The target is DNA-binding protein DRN27_05060.

Target sequence: MDEELEKLRKKRIQELQQEEQLQQSMEGQEEQQKQFEEQKKMILRSVLTPKARERLNNIKLARPNICDEIENQLIMLAQSGRLNQKIDDDQLRQLLQRIIPKKRDININIKRR

Starting binder sequence: SIKEDAIEILRRDGPNMTPADLIFFIIFARRMGVSNQKTKDMFEAAKASPKAREEFIKFVESL

The predicted pose of the binder on its target:
Amino acid sequence: MDEELEKLRKKRIQELQQEEQLQQSMEGQEEQQKQFEEQKKMILRSVLTPKARERLNNIKLARPNICDEIENQLIMLAQSGRLNQKIDDDQLRQLLQRIIPKKRDININIKRR
Amino acid sequence: SIKEDAIEILRRDGPNMTPADLIFFIIFARRMGVSNQKTKDMFEAAKASPKAREEFIKFVESL
Repeated sequence: MDEELEKLRKKRIQELQQEEQLQQSMEGQEEQQKQFEEQKKMILRSVLTPKARERLNNIKLARPNICDEIENQLIMLAQSGRLNQKIDDDQLRQLLQRIIPKKRDININIKRR
Repeated sequence: SIKEDAIEILRRDGPNMTPADLIFFIIFARRMGVSNQKTKDMFEAAKASPKAREEFIKFVESL
């Protein structure tokens, strides 16, 4: 009986210690995600010229999904080591022109939405 | 059209295609249900070989 109580108490202490480790792991995971997102920002600054980055940020206001696609692929290429030069404003402008529909005159009044 | 732009890049720039061109092809091909890895493989082959480039053009035309 007393040995059973001591076993149960030791098991509860182990469970509390494990729960505390899990909580600390979750806090570390949160910090890792914040660092990862800051790393994404730094990667984008390293692979885009300042002018290209400004253009992308301006267009992101109107077309966030397209810009998110471009950013994700830039990050993946940079992490794979396939980018050894920055993408300049002209390259980014041409990429955007090819991906974004060009019928702006038709869409000016009603269809643009 | 975006398909015509893809073919023009392959024919005009060939081995001189840029990383921005690769991003264009990945986005274009994903919209057509093609995996990123398949697109990357075909892009790199097309940079290295005129025959692979012609095959990539035909693949784009089929999409």

All structures and binding outcomes described here are computed predictions, and none has been measured.

Trial 1 is F24N/I26E, and its predicted interface is far worse than that of the starting design. Both positions lie on binder helix 2, where Phe24 rests against the target's Leu95 and Arg98, and Ile26 against its Gln73. With two hydrophobic side chains turned polar, the binder has no reliable placement on the target. Lost nonpolar contact is a likely cause, though neither mutation can be blamed alone.

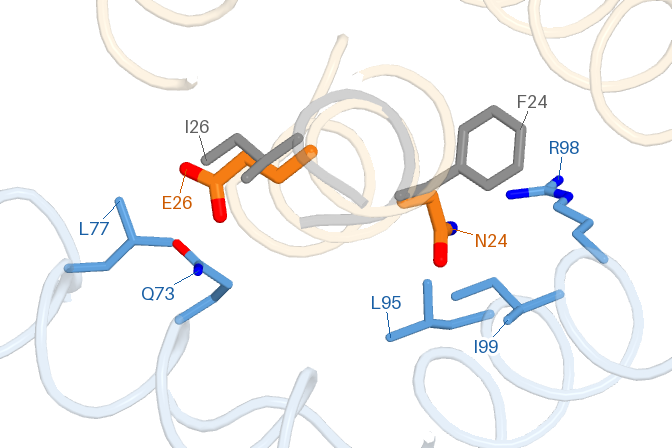
F24N/I26E overlaid on the earlier design's pose, with old side chains in gray, new ones in orange, and target residues including Gln73, Leu95 and Arg98 in blue. Here and below, any dashes link polar atoms that lie close in one sampled model; some don't hold up in repeat predictions, and the text doesn't count them.

Trial 2 puts I9D/D21Y in place, and predicted binding falls sharply. The target's Arg98 had two partners here: Ile9 on binder helix 1 lay against it, and Asp21 on helix 2 formed a salt bridge with it. Tyrosine cannot supply that charge, and the new aspartate apparently does not compensate, since no dependable bound arrangement emerges.

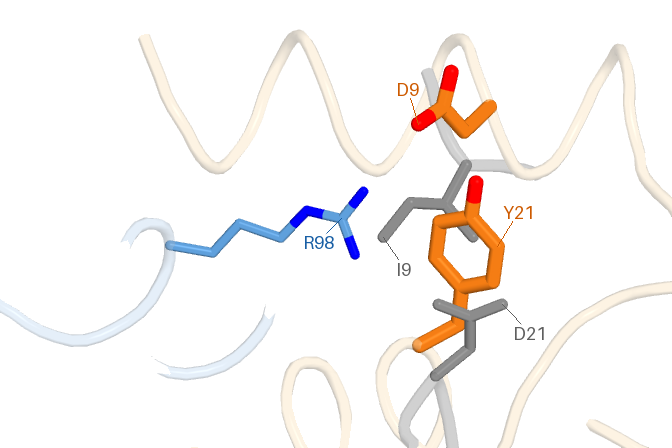
I9D/D21Y overlaid on the earlier design's pose, beside target Arg98.

The takeaway for trial 3, I9W/L22Y, is that modelled binding deteriorates severely. The binder's Ile9 and Leu22 touched the target's Arg98 and Leu77, respectively. Larger aromatic rings may not fit these sites, but the variant's position is too uncertain to show what they do.

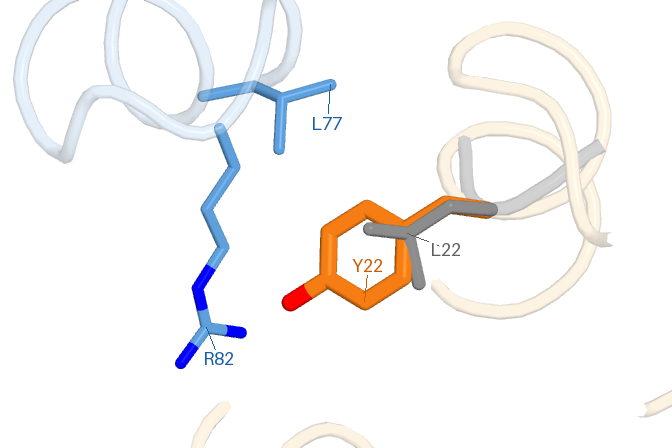
L22Y with target Leu77 and Arg82.

For trial 4, D13K/I23V, the computation gives tighter binding. On binder helix 2, Ile23 contacted the target's Gln73, Leu74, Leu77 and Leu95, while the smaller Val23 keeps Leu74 and Leu95. On helix 1, Asp13 had no consistent partner, and Lys13 brings a positive charge near the target's Arg98. That should be repulsive, so an easier fit for valine is the more plausible explanation, although the mutations are not tested separately. Both are carried forward.

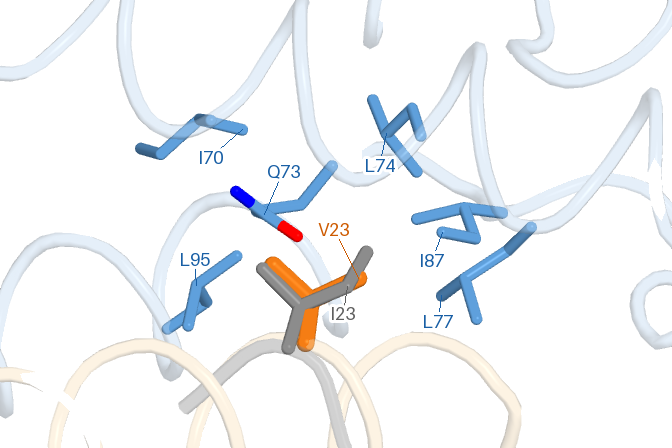
I23V among target residues including Gln73, Leu74, Leu77 and Leu95.

Trial 5, D21E/I27K, has a predicted interface far worse than that of the best design so far. The binder's Asp21 paired with target Arg98, and its Ile27, on helix 2, nestled against the target's Glu69, Ile70 and Ile99. The variant cannot be placed with confidence. Glutamate keeps the charge but adds length, whereas lysine brings a charge to a largely hydrophobic patch, making it the stronger suspect.

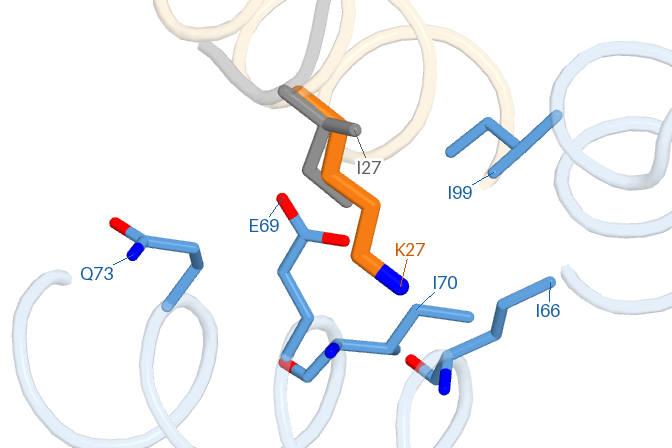
I27K overlaid on the earlier design's pose, near target Ile66, Glu69, Ile70, Gln73 and Ile99.

With K40M in place in trial 6, predicted binding rises. On binder helix 3, Met40 lies against the target's Leu77 and Arg82, as Lys40 did, and nearby Asn36 gains contact with target Met76. Methionine offers a similarly long, flexible side chain without a positive charge, which probably suits both the leucine and the arginine. The mutation is kept.

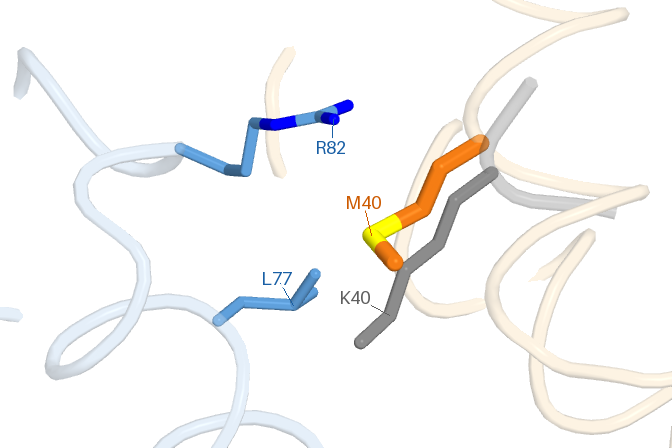
K40M with target Leu77 and Arg82.

The upshot of trial 7, I26L/I27G, is that predicted binding deteriorates greatly. The binder's Leu26 retains target Gln73 and adds Met76 and Leu77. Its Gly27, however, loses the target's Ile70 and Ile99 and only grazes Glu69 and Gln73. Several contacts with target Arg98 also disappear, including the salt bridge from Asp21. Glycine probably leaves the hydrophobic patch uncovered and may loosen the helix.

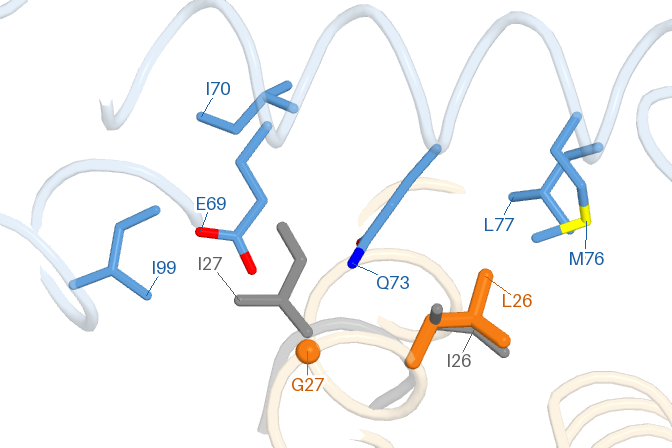
I26L/I27G with target residues including Ile70, Gln73, Leu77 and Ile99.

Trial 8, R30S/N36Q, is computed to leave binding about unaltered. On binder helix 2, Ser30 gives up arginine's marginal contact with target Gln73. The binder's Asn36 hydrogen-bonded to that glutamine and touched target Met76, but Gln36 only brushes them. Elsewhere, binder Thr18 meets target Gln91, and binder Arg31 hydrogen-bonds to the backbone of target Ile99, perhaps offsetting the losses. Neither mutation is kept.

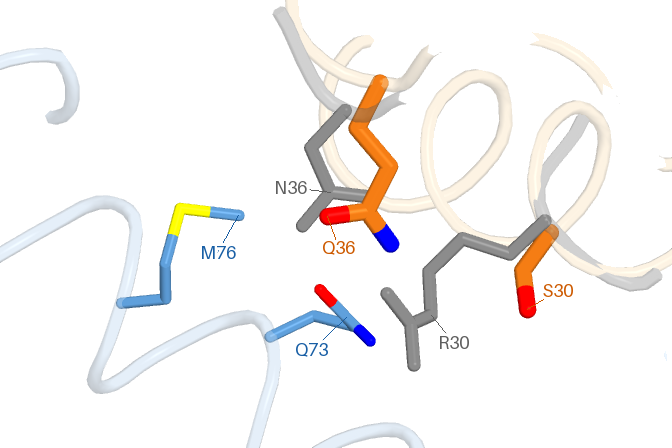
R30S/N36Q with target Gln73 and Met76.

In trial 9, L22M, the predicted interface is roughly equal to that of the best design so far. Met22 on binder helix 2 covers target Leu77 as leucine did, suggesting that a hydrophobic chain of similar size will serve. Binder Thr18 gains target Gln91, while binder Asp5 loses target Arg98. Leu22 stays.

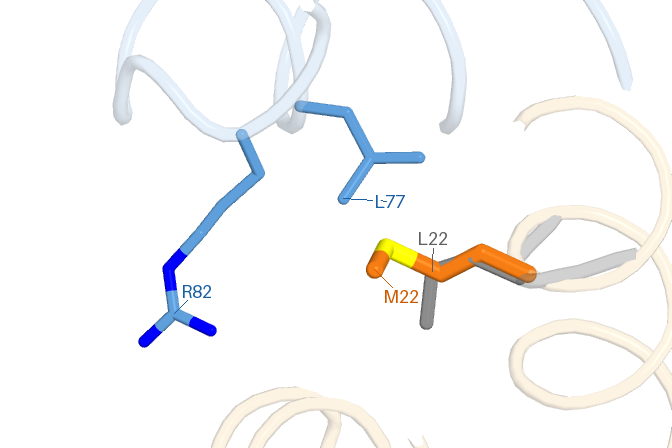
L22M with target Leu77 and Arg82.

With I2R/D21K in place in trial 10, modelled binding falls. On binder helix 1, Ile2 hardly reached the target, whereas Arg2 hydrogen-bonds to the backbone of its Arg98 and Ile99. Lys21 loses the salt bridge to Arg98, and although binder Asp5 forms one instead, Ile9 loses contact with that arginine. The charge reversal plausibly costs more than the new bonds return.

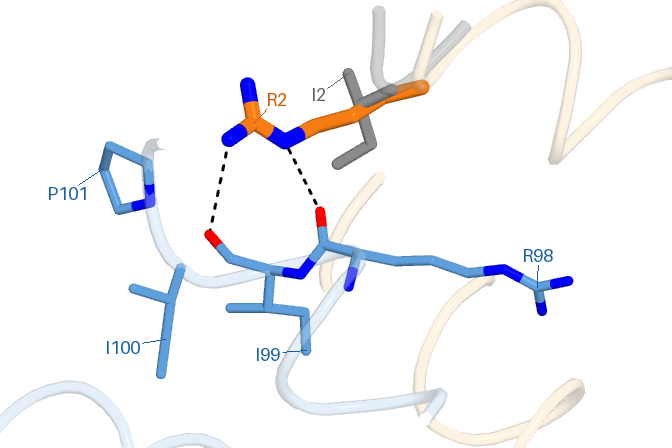
I2R with target Arg98, Ile99, Ile100 and Pro101.

The takeaway for trial 11, E8D/R30K, is that predicted binding holds steady. Both mutations conserve charge at peripheral binder sites: position 8 on helix 1 has no lasting target contact, and position 30 skims target Gln73 before and after. Binder Asn36 loses its hydrogen bond to Gln73, and Thr18 picks up target Gln91. The pair is not carried forward.

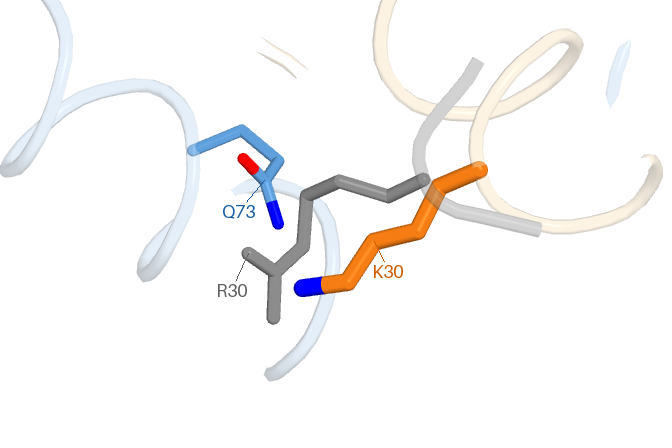
R30K with target Gln73.

For trial 12, A20L, the computation gives weaker binding. Near the start of binder helix 2, Ala20 fits against the target's Ile87 and Gln91. Leu20 keeps both and reaches target Leu95, but binder Val23 trades Leu95 for Gln73, and binder Asn36 loses the target's Gln73 and Met76. The extra bulk seems to shift the binder, so a local gain disrupts contacts elsewhere.

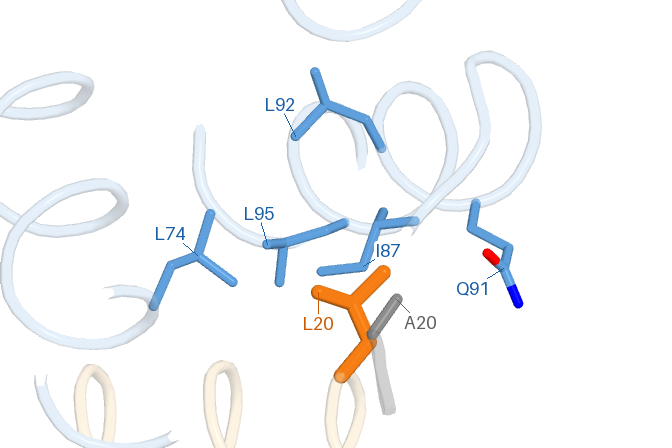
A20L with target residues including Ile87, Gln91 and Leu95.

Trial 13, I26V/A29G, has a predicted interface better than that of the best design so far. The binder's Val26 keeps target Gln73 and adds Leu77, while position 29, also on helix 2, has no stable target contact either way. Binder Val23 gains Leu77 and Ile27 gains Gln73, although Asn36 loses its hydrogen bond. The smaller valine may let the helix settle closer, but a contribution from glycine cannot be excluded. Both mutations are kept.

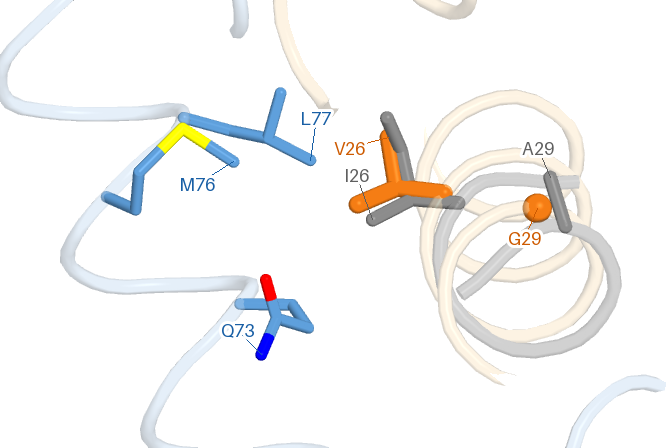
I26V/A29G with target Gln73, Met76 and Leu77.

With R31A in place in trial 14, predicted binding stays about level. Arg31 on binder helix 2 made a salt bridge to target Glu69 and a hydrogen bond to the backbone of target Ile99. Alanine makes neither, but binder Arg30 takes over the salt bridge, which may cushion the loss. Arg31 is retained.

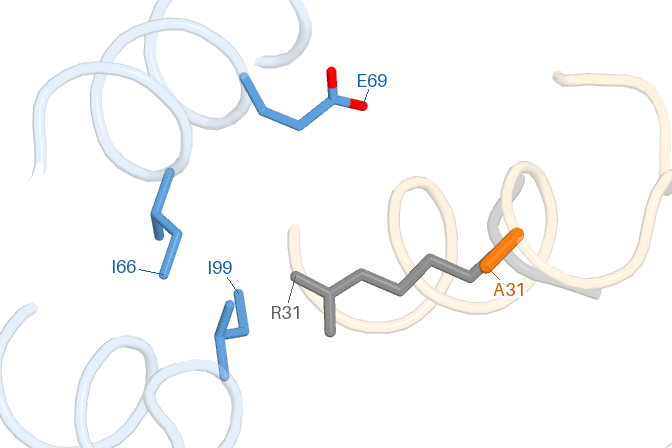
R31A with target Ile66, Glu69 and Ile99.

The upshot of trial 15, I27A/D41P, is that modelled binding deteriorates sharply. The binder's Ala27 loses target Ile70 and scarcely reaches Glu69, Gln73 and Ile99. On binder helix 3, Pro41 removes aspartate's salt bridge to target Arg82 and may distort the backbone. Either change could be costly.

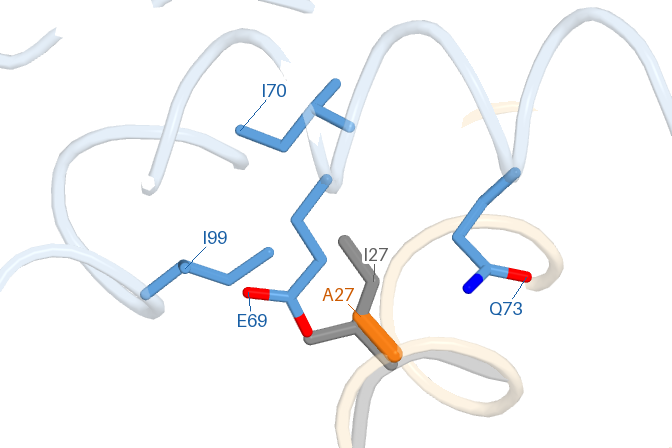
I27A with target Glu69, Ile70, Gln73 and Ile99.

Trial 16, R31Y/D41E, is computed to bind more weakly. The binder's Tyr31 loses arginine's polar bonds and only grazes target Ile99, while Arg30 again pairs with target Glu69. Binder Glu41 keeps its charge yet loses the salt bridge to target Arg82. Since Arg31 was dispensable in trial 14, the likely cause is that lost bridge, the bulk of tyrosine, or both.

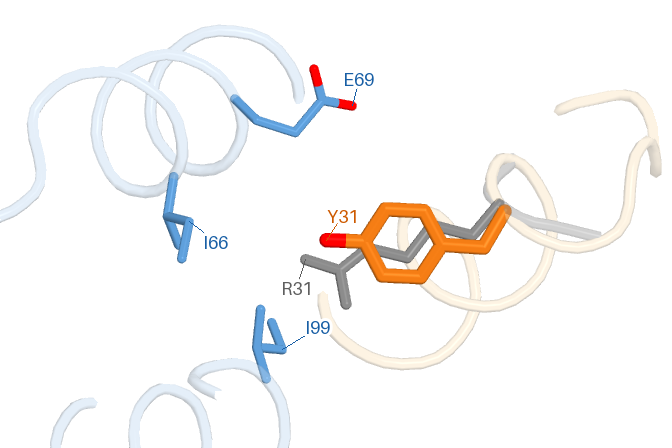
R31Y with target Ile66, Glu69 and Ile99.

The best design overall comes from trial 13 and carries D13K/I23V/I26V/A29G/K40M. It has a confidently modelled interface and is predicted to bind far better than the start.

Final binder sequence: SIKEDAIEILRRKGPNMTPADLVFFVIFGRRMGVSNQKTMDMFEAAKASPKAREEFIKFVESL

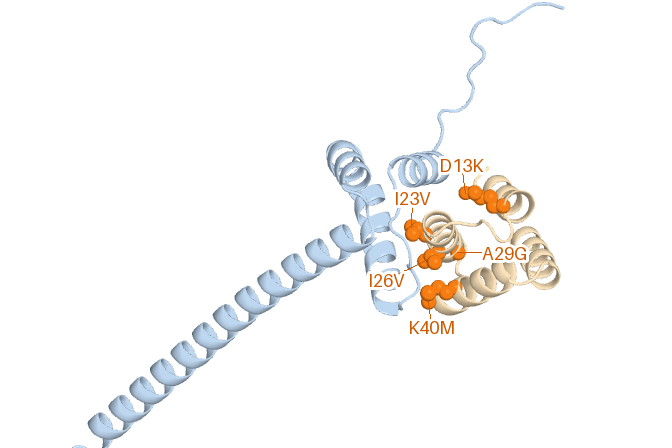
The final complex, with the target in pale blue, the binder in pale orange, and side chains that differ from the start as orange spheres.

The predictions favor a binder whose helix 2 presents a closely fitted hydrophobic face. That means small Ala20 against the target's Ile87 and Gln91, leucine or methionine at 22 against its Leu77, Phe24 against its Leu95, and Ile27 against its Ile70 and Ile99. The best design has valines at 23 and 26, though each arrived with another mutation. Around this face, the predictions favor Asp21 opposite target Arg98, and uncharged Met40 with Asp41 beside target Arg82. Binder positions 8, 30 and 36 appear more forgiving, and 31 accepts alanine.

They disfavor leucine's bulk at binder position 20. Judging from paired mutations, they also argue against polar replacements on the hydrophobic face, a tiny or charged residue at 27, large aromatics at 9 and 22, and replacing the aspartates at 21 and 41.